# Fitting a nanobody to a PilZ domain-containing protein

The starting design is a 126-residue nanobody that lays all three CDR loops against a surface made mostly of strands on its target, a PilZ domain-containing protein from Methylobacteriaceae. Every structure and binding outcome here is a computer prediction, not a measurement.

Target: MSSHAGFPIDTPPTPGEVGLIAVDEHTSIGCWVHDISAQDVEIVVPDASLVPDVFMLTSSAKESIKVCRTLWRTDEMIGARQL

Starting design: EVQLQASGGGLVQAGGSLRLSCAASGRTSGILLMAWFRQAPGKEREFVTAILIPNGLKSYTDSVKGRFTISRDNAKNTVYLEMNSLKPEDTAVYYCATVTEDPLRGRDKDGLLDYWGQGTQVTVSS

The predicted pose of the binder on its target:
């Protein structure tokens, strides 16, 4: 049985909430979500280049899907603002 | 580079329905998202709903889920907001707005949206 127990990046201290990025109706990307403020989130993903500049985000802690606009990205992180 | 025109507001009784339109013109090929916001007198502007243009995915603020529906016309650069079961607290000026691939987006100004339309007034009476 193959298992991917780890998330995209093994962030040792606090991985954040588990999330999904819906980039289109056929593609979702698993991620970790860190709420920085009421509007700002930092997202950890395996390959940030696969995430478009505007995307839908959900997490286990959120009841609704949030629309996000990317503010900055690295190879494996995205800073974004929720609408 | 993108002009947005919101229309369709009016006066309606509680429980009634309205349909708003937001037509985009100009450099529309780079539009990534069209959204509706609203602002009641004395309150901050708040997000209502958005649709991602490439894939059609939609999001709604909790207070309008099940009552409002955003949709787009594939042949036009127009989105619609169908508002049903309207309540007095839905009274506001409704604005449409967009995010584009325009280079100006990379500056990360204080705004989340790149272009805004004029508002259209929705008044829901009891």
């Amino acid at each position: 049985m193959s298992s991917h127990a780890g998330f995209p990046i093994d962030t040792p201290p606090t991985p954040g909430e588990v999330g999904l990025i819906a980039v289109d109706e056929h593609t979702s990307i698993g991620c970790w979500v860190h709420d920085i403020s009421a509007q700002d989130v930092e997202i950890v993903v395996p390959d940030a280049s696969l995430v478009p500049d505007v995307f839908m985000l959900t997490s286990s802690a959120k009841e609704s899907i949030k629309v996000c606009r990317t503010l900055w990205r690295t190879d494996e992180m995205i800073g974004a603002r929720q609408l | 580079e993108v002009q947005l025109q919101a229309s369709g507001g009016g006066l309606v009784q509680a429980g009634g329905s309205l349909r708003l339109s937001c037509a985009a013109s100009g450099r529309t090929s780079g539009i990534l998202l069209m959204a509706w916001f609203r602002q009641a007198p004395g309150k901050e502007r708040e997000f209502v709903t958005a649709i991602l243009i490439p894939n059609g995915l939609k999001s709604y603020t909790d207070s309008v889920k099940g009552r409002f529906t955003i949709s787009r016309d594939n042949a036009k650069n127009t989105v619609y907001l169908e508002m049903n079961s309207l309540k007095p607290e839905d009274t506001a000026v409704y604005y449409c707005a967009t995010v584009t691939e325009d280079p100006l987006r990379g500056r990360d100004k204080d705004g989340l949206l790149d272009y805004w339309g004029q508002g259209t007034q929705v008044t829901v009476s009891s």

Numbering runs sequentially along each chain, not by an antibody scheme. In CDR1, Leu32 and Leu33 cover target Val54, and Leu33 also reaches Val67 and Leu83. CDR2 gathers around target Met56, with Asn55 and Ser59 hydrogen bonding to the target backbone. CDR3 lies across target Arg69, Arg81 and Leu83, its Asp114 forming a salt bridge with Arg69. Framework Phe47 also meets target Leu83.

Each candidate alters the best binder so far, called the reference, and is compared with it.

## 1. Serine 59 to leucine

Problem: Ser59 in CDR2 rests against target Met56 and Ile65 and hydrogen bonds to the Ile65 backbone. Does changing it to leucine favour or disfavour binding?

Solution: It strongly disfavours predicted binding, and no reliable pose emerges. Leucine has no hydroxyl to offer the backbone, and its bulk may crowd the site.

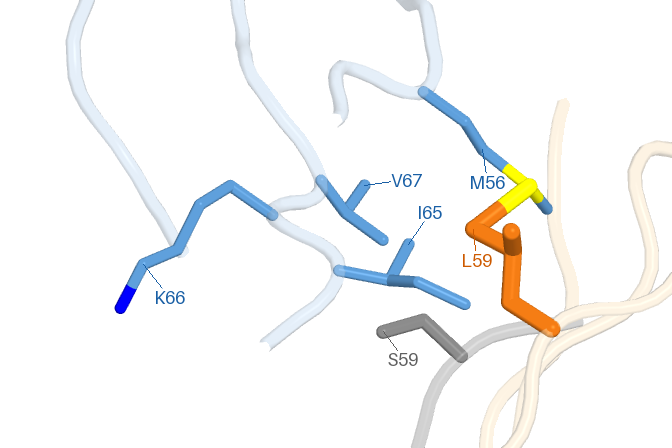
Serine 59 (gray) to leucine (orange), with target Met56, Ile65, Lys66 and Val67 in blue. These views use one predicted model apiece and draw its polar contacts as dashes; some don't hold up in repeat predictions, and the text doesn't count them.

## 2. Leucine 112 to tyrosine

Problem: Leu112 in CDR3 lies against target Arg81 and Leu83, and its backbone hydrogen bonds to Arg69. Does a tyrosine variant retain, exceed or fall short of the reference's binding?

Solution: It is predicted to fall far short, with its placement uncertain. A long, hydroxyl-tipped ring probably fits poorly where the branched leucine sits.

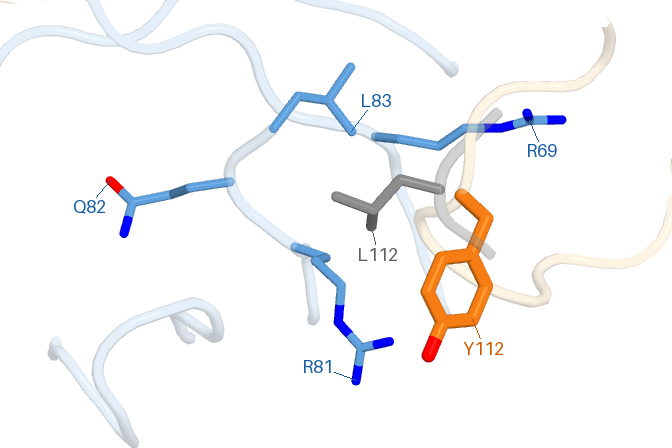
Leucine 112 to tyrosine, beside target Arg69, Arg81, Gln82 and Leu83.

## 3. Glycine 111 to leucine

Problem: Gly111 in CDR3 only grazes target Arg69. Is leucine here affinity-enhancing, affinity-reducing or affinity-neutral?

Solution: Affinity-reducing, as modelled, with no dependable pose. So faint a contact explains little, but glycine may allow a backbone turn that leucine resists.

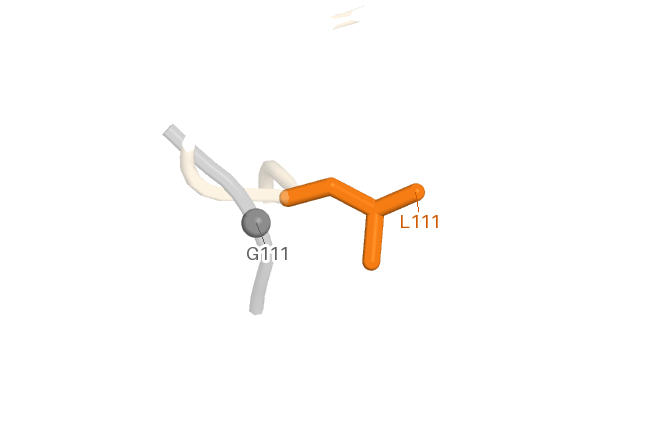
Glycine 111 to leucine, laid onto the reference pose, with no target residue near enough to draw.

## 4. Alanine 50 to leucine and arginine 105 to tyrosine

Problem: Ala50 in CDR2 brushes target Met56 and Val67, while Arg105 in CDR3 has no consistent target partner. Would you expect leucine at 50 and tyrosine at 105 to help the binder engage?

Solution: No, the pair is predicted to hinder engagement severely, leaving the complex poorly defined. Leucine may overfill the space beside target Met56, though the effects of the two changes cannot be separated.

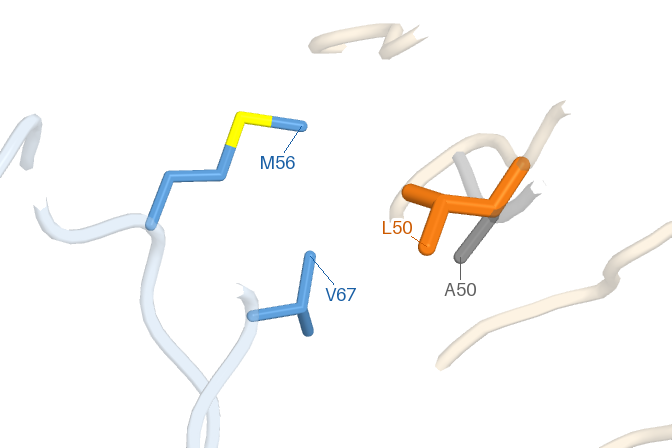
Alanine 50 to leucine, near target Met56 and Val67.

## 5. Aspartate 110 to glutamate

Problem: Asp110 in CDR3 makes glancing contact with target Arg81. In terms of binding, is glutamate an improvement or a regression?

Solution: A predicted regression, without a trustworthy pose. The charge is preserved, so the shorter aspartate may matter for the shape of the loop.

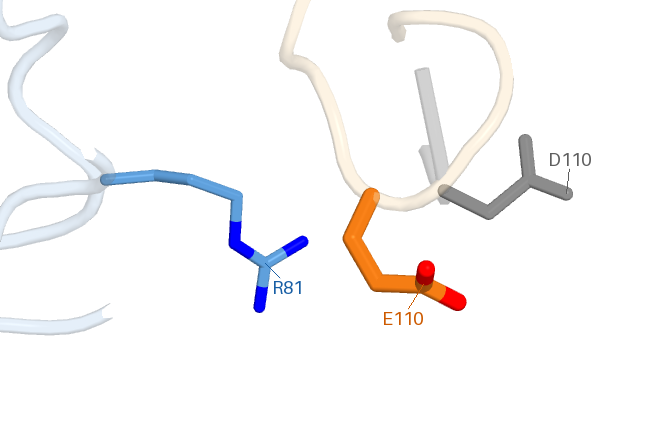
Aspartate 110 to glutamate, next to target Arg81.

## 6. Valine 99 to serine

Problem: Val99 in CDR3 sits against target Val54 and Arg69. Does a serine variant represent an improvement in binding?

Solution: No, the computed result is a regression, and the binder's position is unclear. Small, polar serine probably gives up hydrophobic contact with target Val54 and the carbon stem of Arg69.

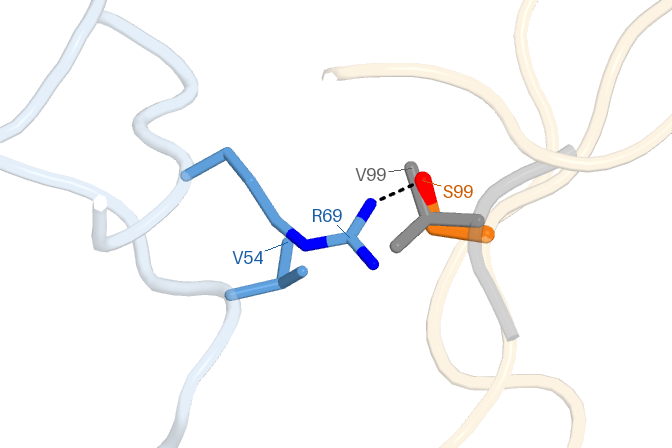
Valine 99 to serine, with target Val54 and Arg69.

## 7. Leucine 52 to tryptophan

Problem: Leu52 in CDR2 presses on the target strand carrying Val54, Phe55 and Met56. Does tryptophan here favour or disfavour binding?

Solution: It heavily disfavours modelled binding, and no convincing pose results. The patch is hydrophobic, but the broad, rigid indole is probably too large for the space.

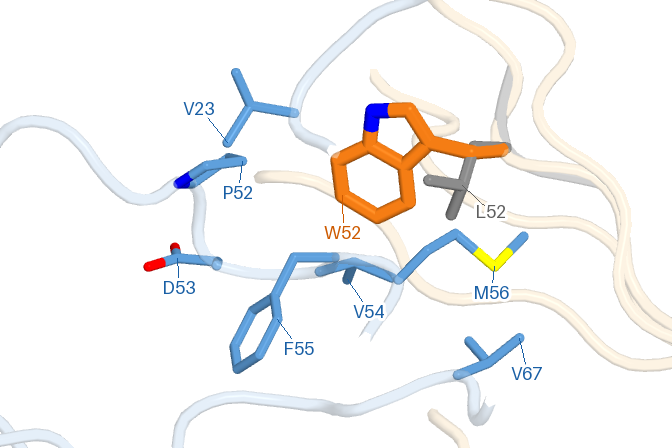
Leucine 52 to tryptophan, laid onto the reference pose, among target residues including Val54, Phe55 and Met56.

## 8. Leucine 52 to isoleucine

Problem: The same Leu52, against target Val54, Phe55 and Met56, becomes isoleucine. Does this candidate retain, exceed or fall short of the reference's binding?

Solution: It exceeds it in the prediction and becomes the new reference. Ile52 meets the same target residues. Moving the branch nearer the backbone, with no added volume, probably gives a snugger fit on the strand.

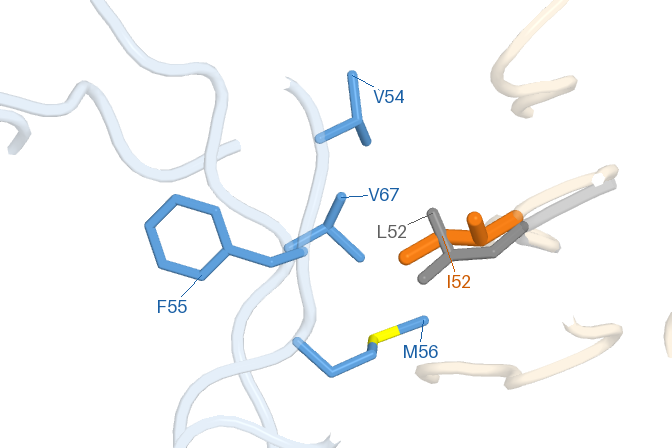
Leucine 52 to isoleucine, with target Val54, Phe55, Met56 and Val67.

## 9. Isoleucine 52 to serine

Problem: Binder Ile52 now covers target Val54, Phe55 and Met56. Is a change to serine affinity-enhancing, affinity-reducing or affinity-neutral?

Solution: Sharply affinity-reducing, by prediction, with no reliable pose, so Ile52 stays. Serine probably leaves the hydrophobic patch uncovered. Together with the tryptophan result, this suggests that the site needs a nonpolar side chain of medium size.

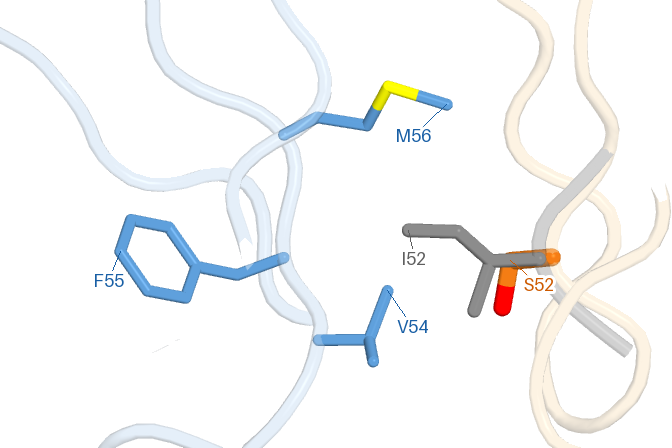
Isoleucine 52 to serine, laid onto the reference pose, beside target Val54, Phe55 and Met56.

## 10. Lysine 58 to threonine

Problem: Lys58 in CDR2 just skims target Met56. Would you expect threonine to help the binder engage?

Solution: No, predicted engagement seems unaffected, and the change is not kept. Thr58 skims Met56 just as lightly. This side chain probably points away from the surface that its neighbours cover.

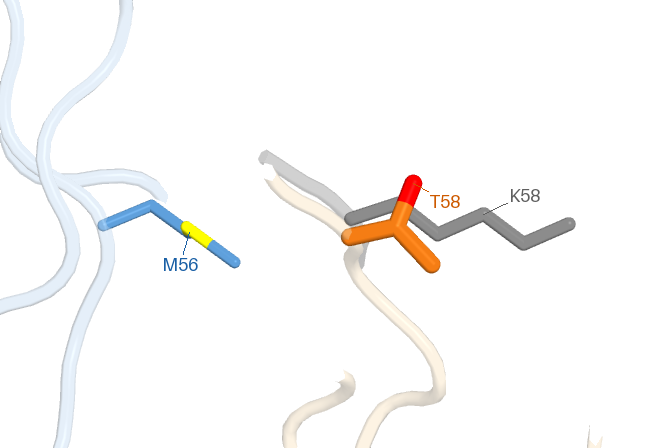
Lysine 58 to threonine, near target Met56.

## 11. Glycine 30 to serine

Problem: Gly30 in CDR1 makes no lasting contact with the target. For binding, is serine an improvement or a regression?

Solution: Neither; it is predicted to perform on par, and the reference stands. Ser30 also stays off the target, where a small side chain appears harmless.

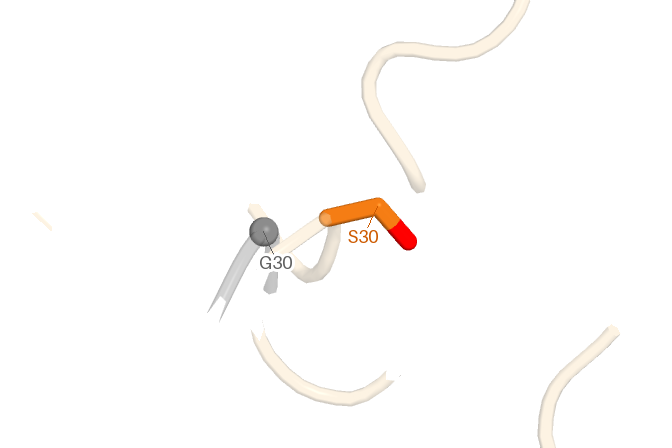
Glycine 30 to serine, with no target residue close enough to show.

## 12. Leucine 57 to lysine and arginine 105 to aspartate

Problem: Leu57 in CDR2 contacts target Ala22, Asp24 and Met56. In the current reference, binder Arg105 lies near target Arg69, another positive charge. Do lysine at 57 and aspartate at 105 represent an improvement in binding?

Solution: No, a modelled regression, and both are dropped. Lys57 keeps target Ala22 and Met56 but loses Asp24, despite their opposite charges, and Asp105 finds no stable partner. Binder Asn55 also loses its hydrogen bond to the target Val23 backbone. Disturbing CDR2 may outweigh any relief of repulsion, although neither change is tested alone.

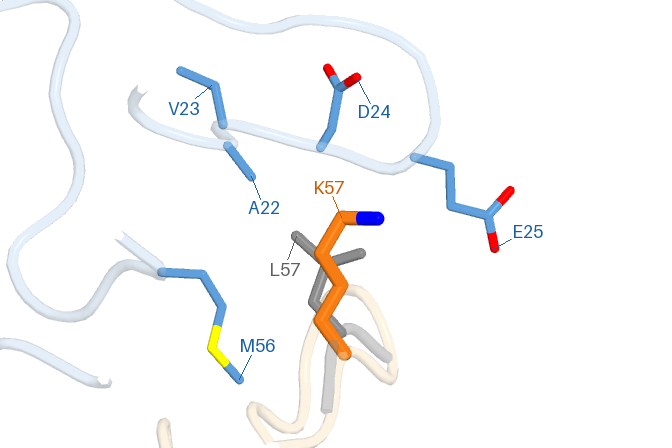
Leucine 57 to lysine, with target Ala22, Val23, Asp24, Glu25 and Met56.

## 13. Valine 99 to isoleucine

Problem: Val99 in CDR3 still leans on target Val54 and Arg69. Does isoleucine favour or disfavour binding?

Solution: It favours predicted binding, and Ile99 joins Ile52 in the reference. Its target partners are unchanged. The extra carbon probably fills the space between them more fully, consistent with the loss seen for serine.

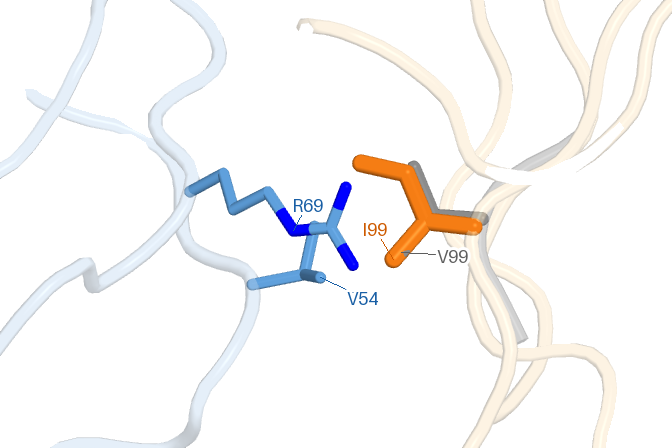
Valine 99 to isoleucine, beside target Val54 and Arg69.

## 14. Lysine 58 to threonine and threonine 100 to valine

Problem: Binder Lys58 lightly touches target Met56, and Thr100 in CDR3 has no regular target contact. With threonine at 58 and valine at 100, does the candidate retain, exceed or fall short of the reference's binding?

Solution: It retains it, as computed, and neither change is carried forward. Thr58 grazes target Met56 and Val100 grazes Arg69, contacts apparently too marginal to matter.

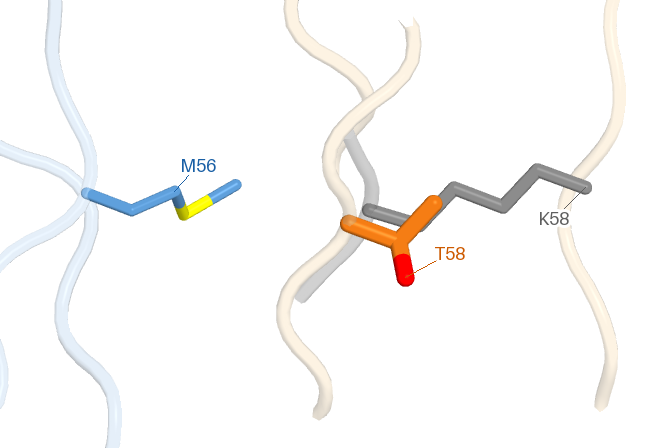
Lysine 58 to threonine, one of the paired changes, with target Met56.

## 15. Lysine 58 to threonine and lysine 109 to proline

Problem: Binder Lys58 sits at the fringe of target Met56, while Lys109 in CDR3 has no settled target contact. Are threonine at 58 and proline at 109 together affinity-enhancing, affinity-reducing or affinity-neutral?

Solution: Affinity-neutral in the prediction, so the reference is unchanged. Thr58 keeps the faint contact and Pro109 gains none. The loop seems to tolerate proline's restricted backbone here.

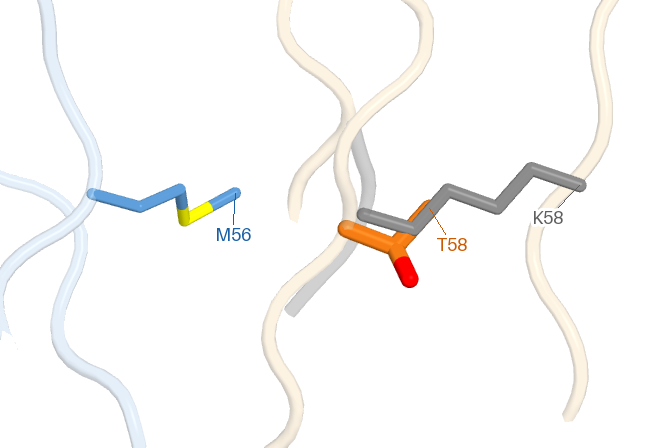
Lysine 58 to threonine in this candidate, alongside target Met56.

## 16. Threonine 100 to valine and leucine 113 to valine

Problem: In CDR3, Thr100 lacks a persistent target contact, and Leu113 brushes target Arg69 and Leu83. Would you expect valine at both positions to help the binder engage?

Solution: Yes, the pair is predicted to help, and both changes are kept. Val100 stays off the target and Val113 only brushes the same residues, so the differences lie elsewhere. Binder Ile99 now reaches target Leu83, while binder Leu112 loses its backbone hydrogen bond to Arg69 and framework Asp62 approaches the like-charged target Glu63.

The valines may reseat CDR3 for better hydrophobic packing. Val100 brings no gain in candidate 14, but Val113 is never tested alone, so the credit stays with the pair.

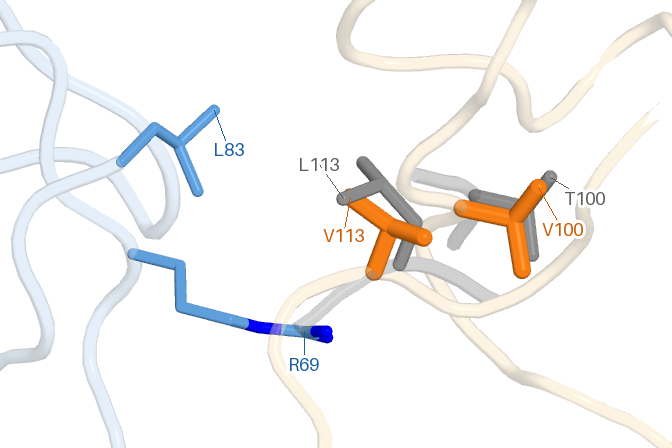
Leucine 113 to valine and threonine 100 to valine, with target Arg69 and Leu83.

## The final design

Candidate 16 is the best overall, carrying leucine 52 to isoleucine, valine 99 to isoleucine, threonine 100 to valine and leucine 113 to valine. Its predicted binding is far better than the starting design's, and its interface is modelled with moderate confidence.

Final design: EVQLQASGGGLVQAGGSLRLSCAASGRTSGILLMAWFRQAPGKEREFVTAIIIPNGLKSYTDSVKGRFTISRDNAKNTVYLEMNSLKPEDTAVYYCATIVEDPLRGRDKDGLVDYWGQGTQVTVSS

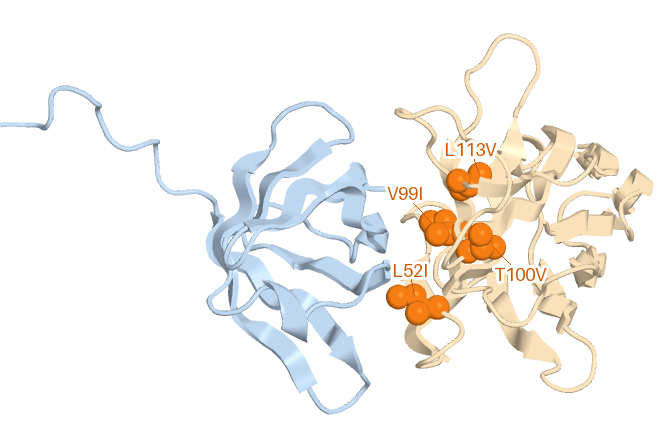
The final complex, with the target pale blue, the binder pale orange and the side chains that differ from the start as orange spheres.

## What this target wants from a binder

The predictions favour medium-sized aliphatic side chains over target Val54, Phe55, Met56, Val67 and Leu83. Isoleucine is the best residue tried at binder positions 52 and 99, and Leu32, Leu33, Phe47, Leu57 and Leu112 complete the hydrophobic cover. Paired valines at 100 and 113 appear to help indirectly.

Polar contacts frame this patch in the final model. Binder Asn55 and Ser59 hydrogen bond to the target backbone at Val23 and Ile65, the backbone of binder Asp110 bonds to target Arg81, and binder Asp114 pairs with target Arg69.

On the binder, the predictions discourage large aromatics at 52 and 112, serine at 52 and 99, leucine at 59 and 111, and glutamate at 110. Leucine at 50 and lysine at 57 are suspect, though each is tried only alongside a change at 105. The peripheral changes at 30, 58 and 109 make little difference. Overall, the predictions favour modest adjustments of shape that keep the hydrophobic positions hydrophobic.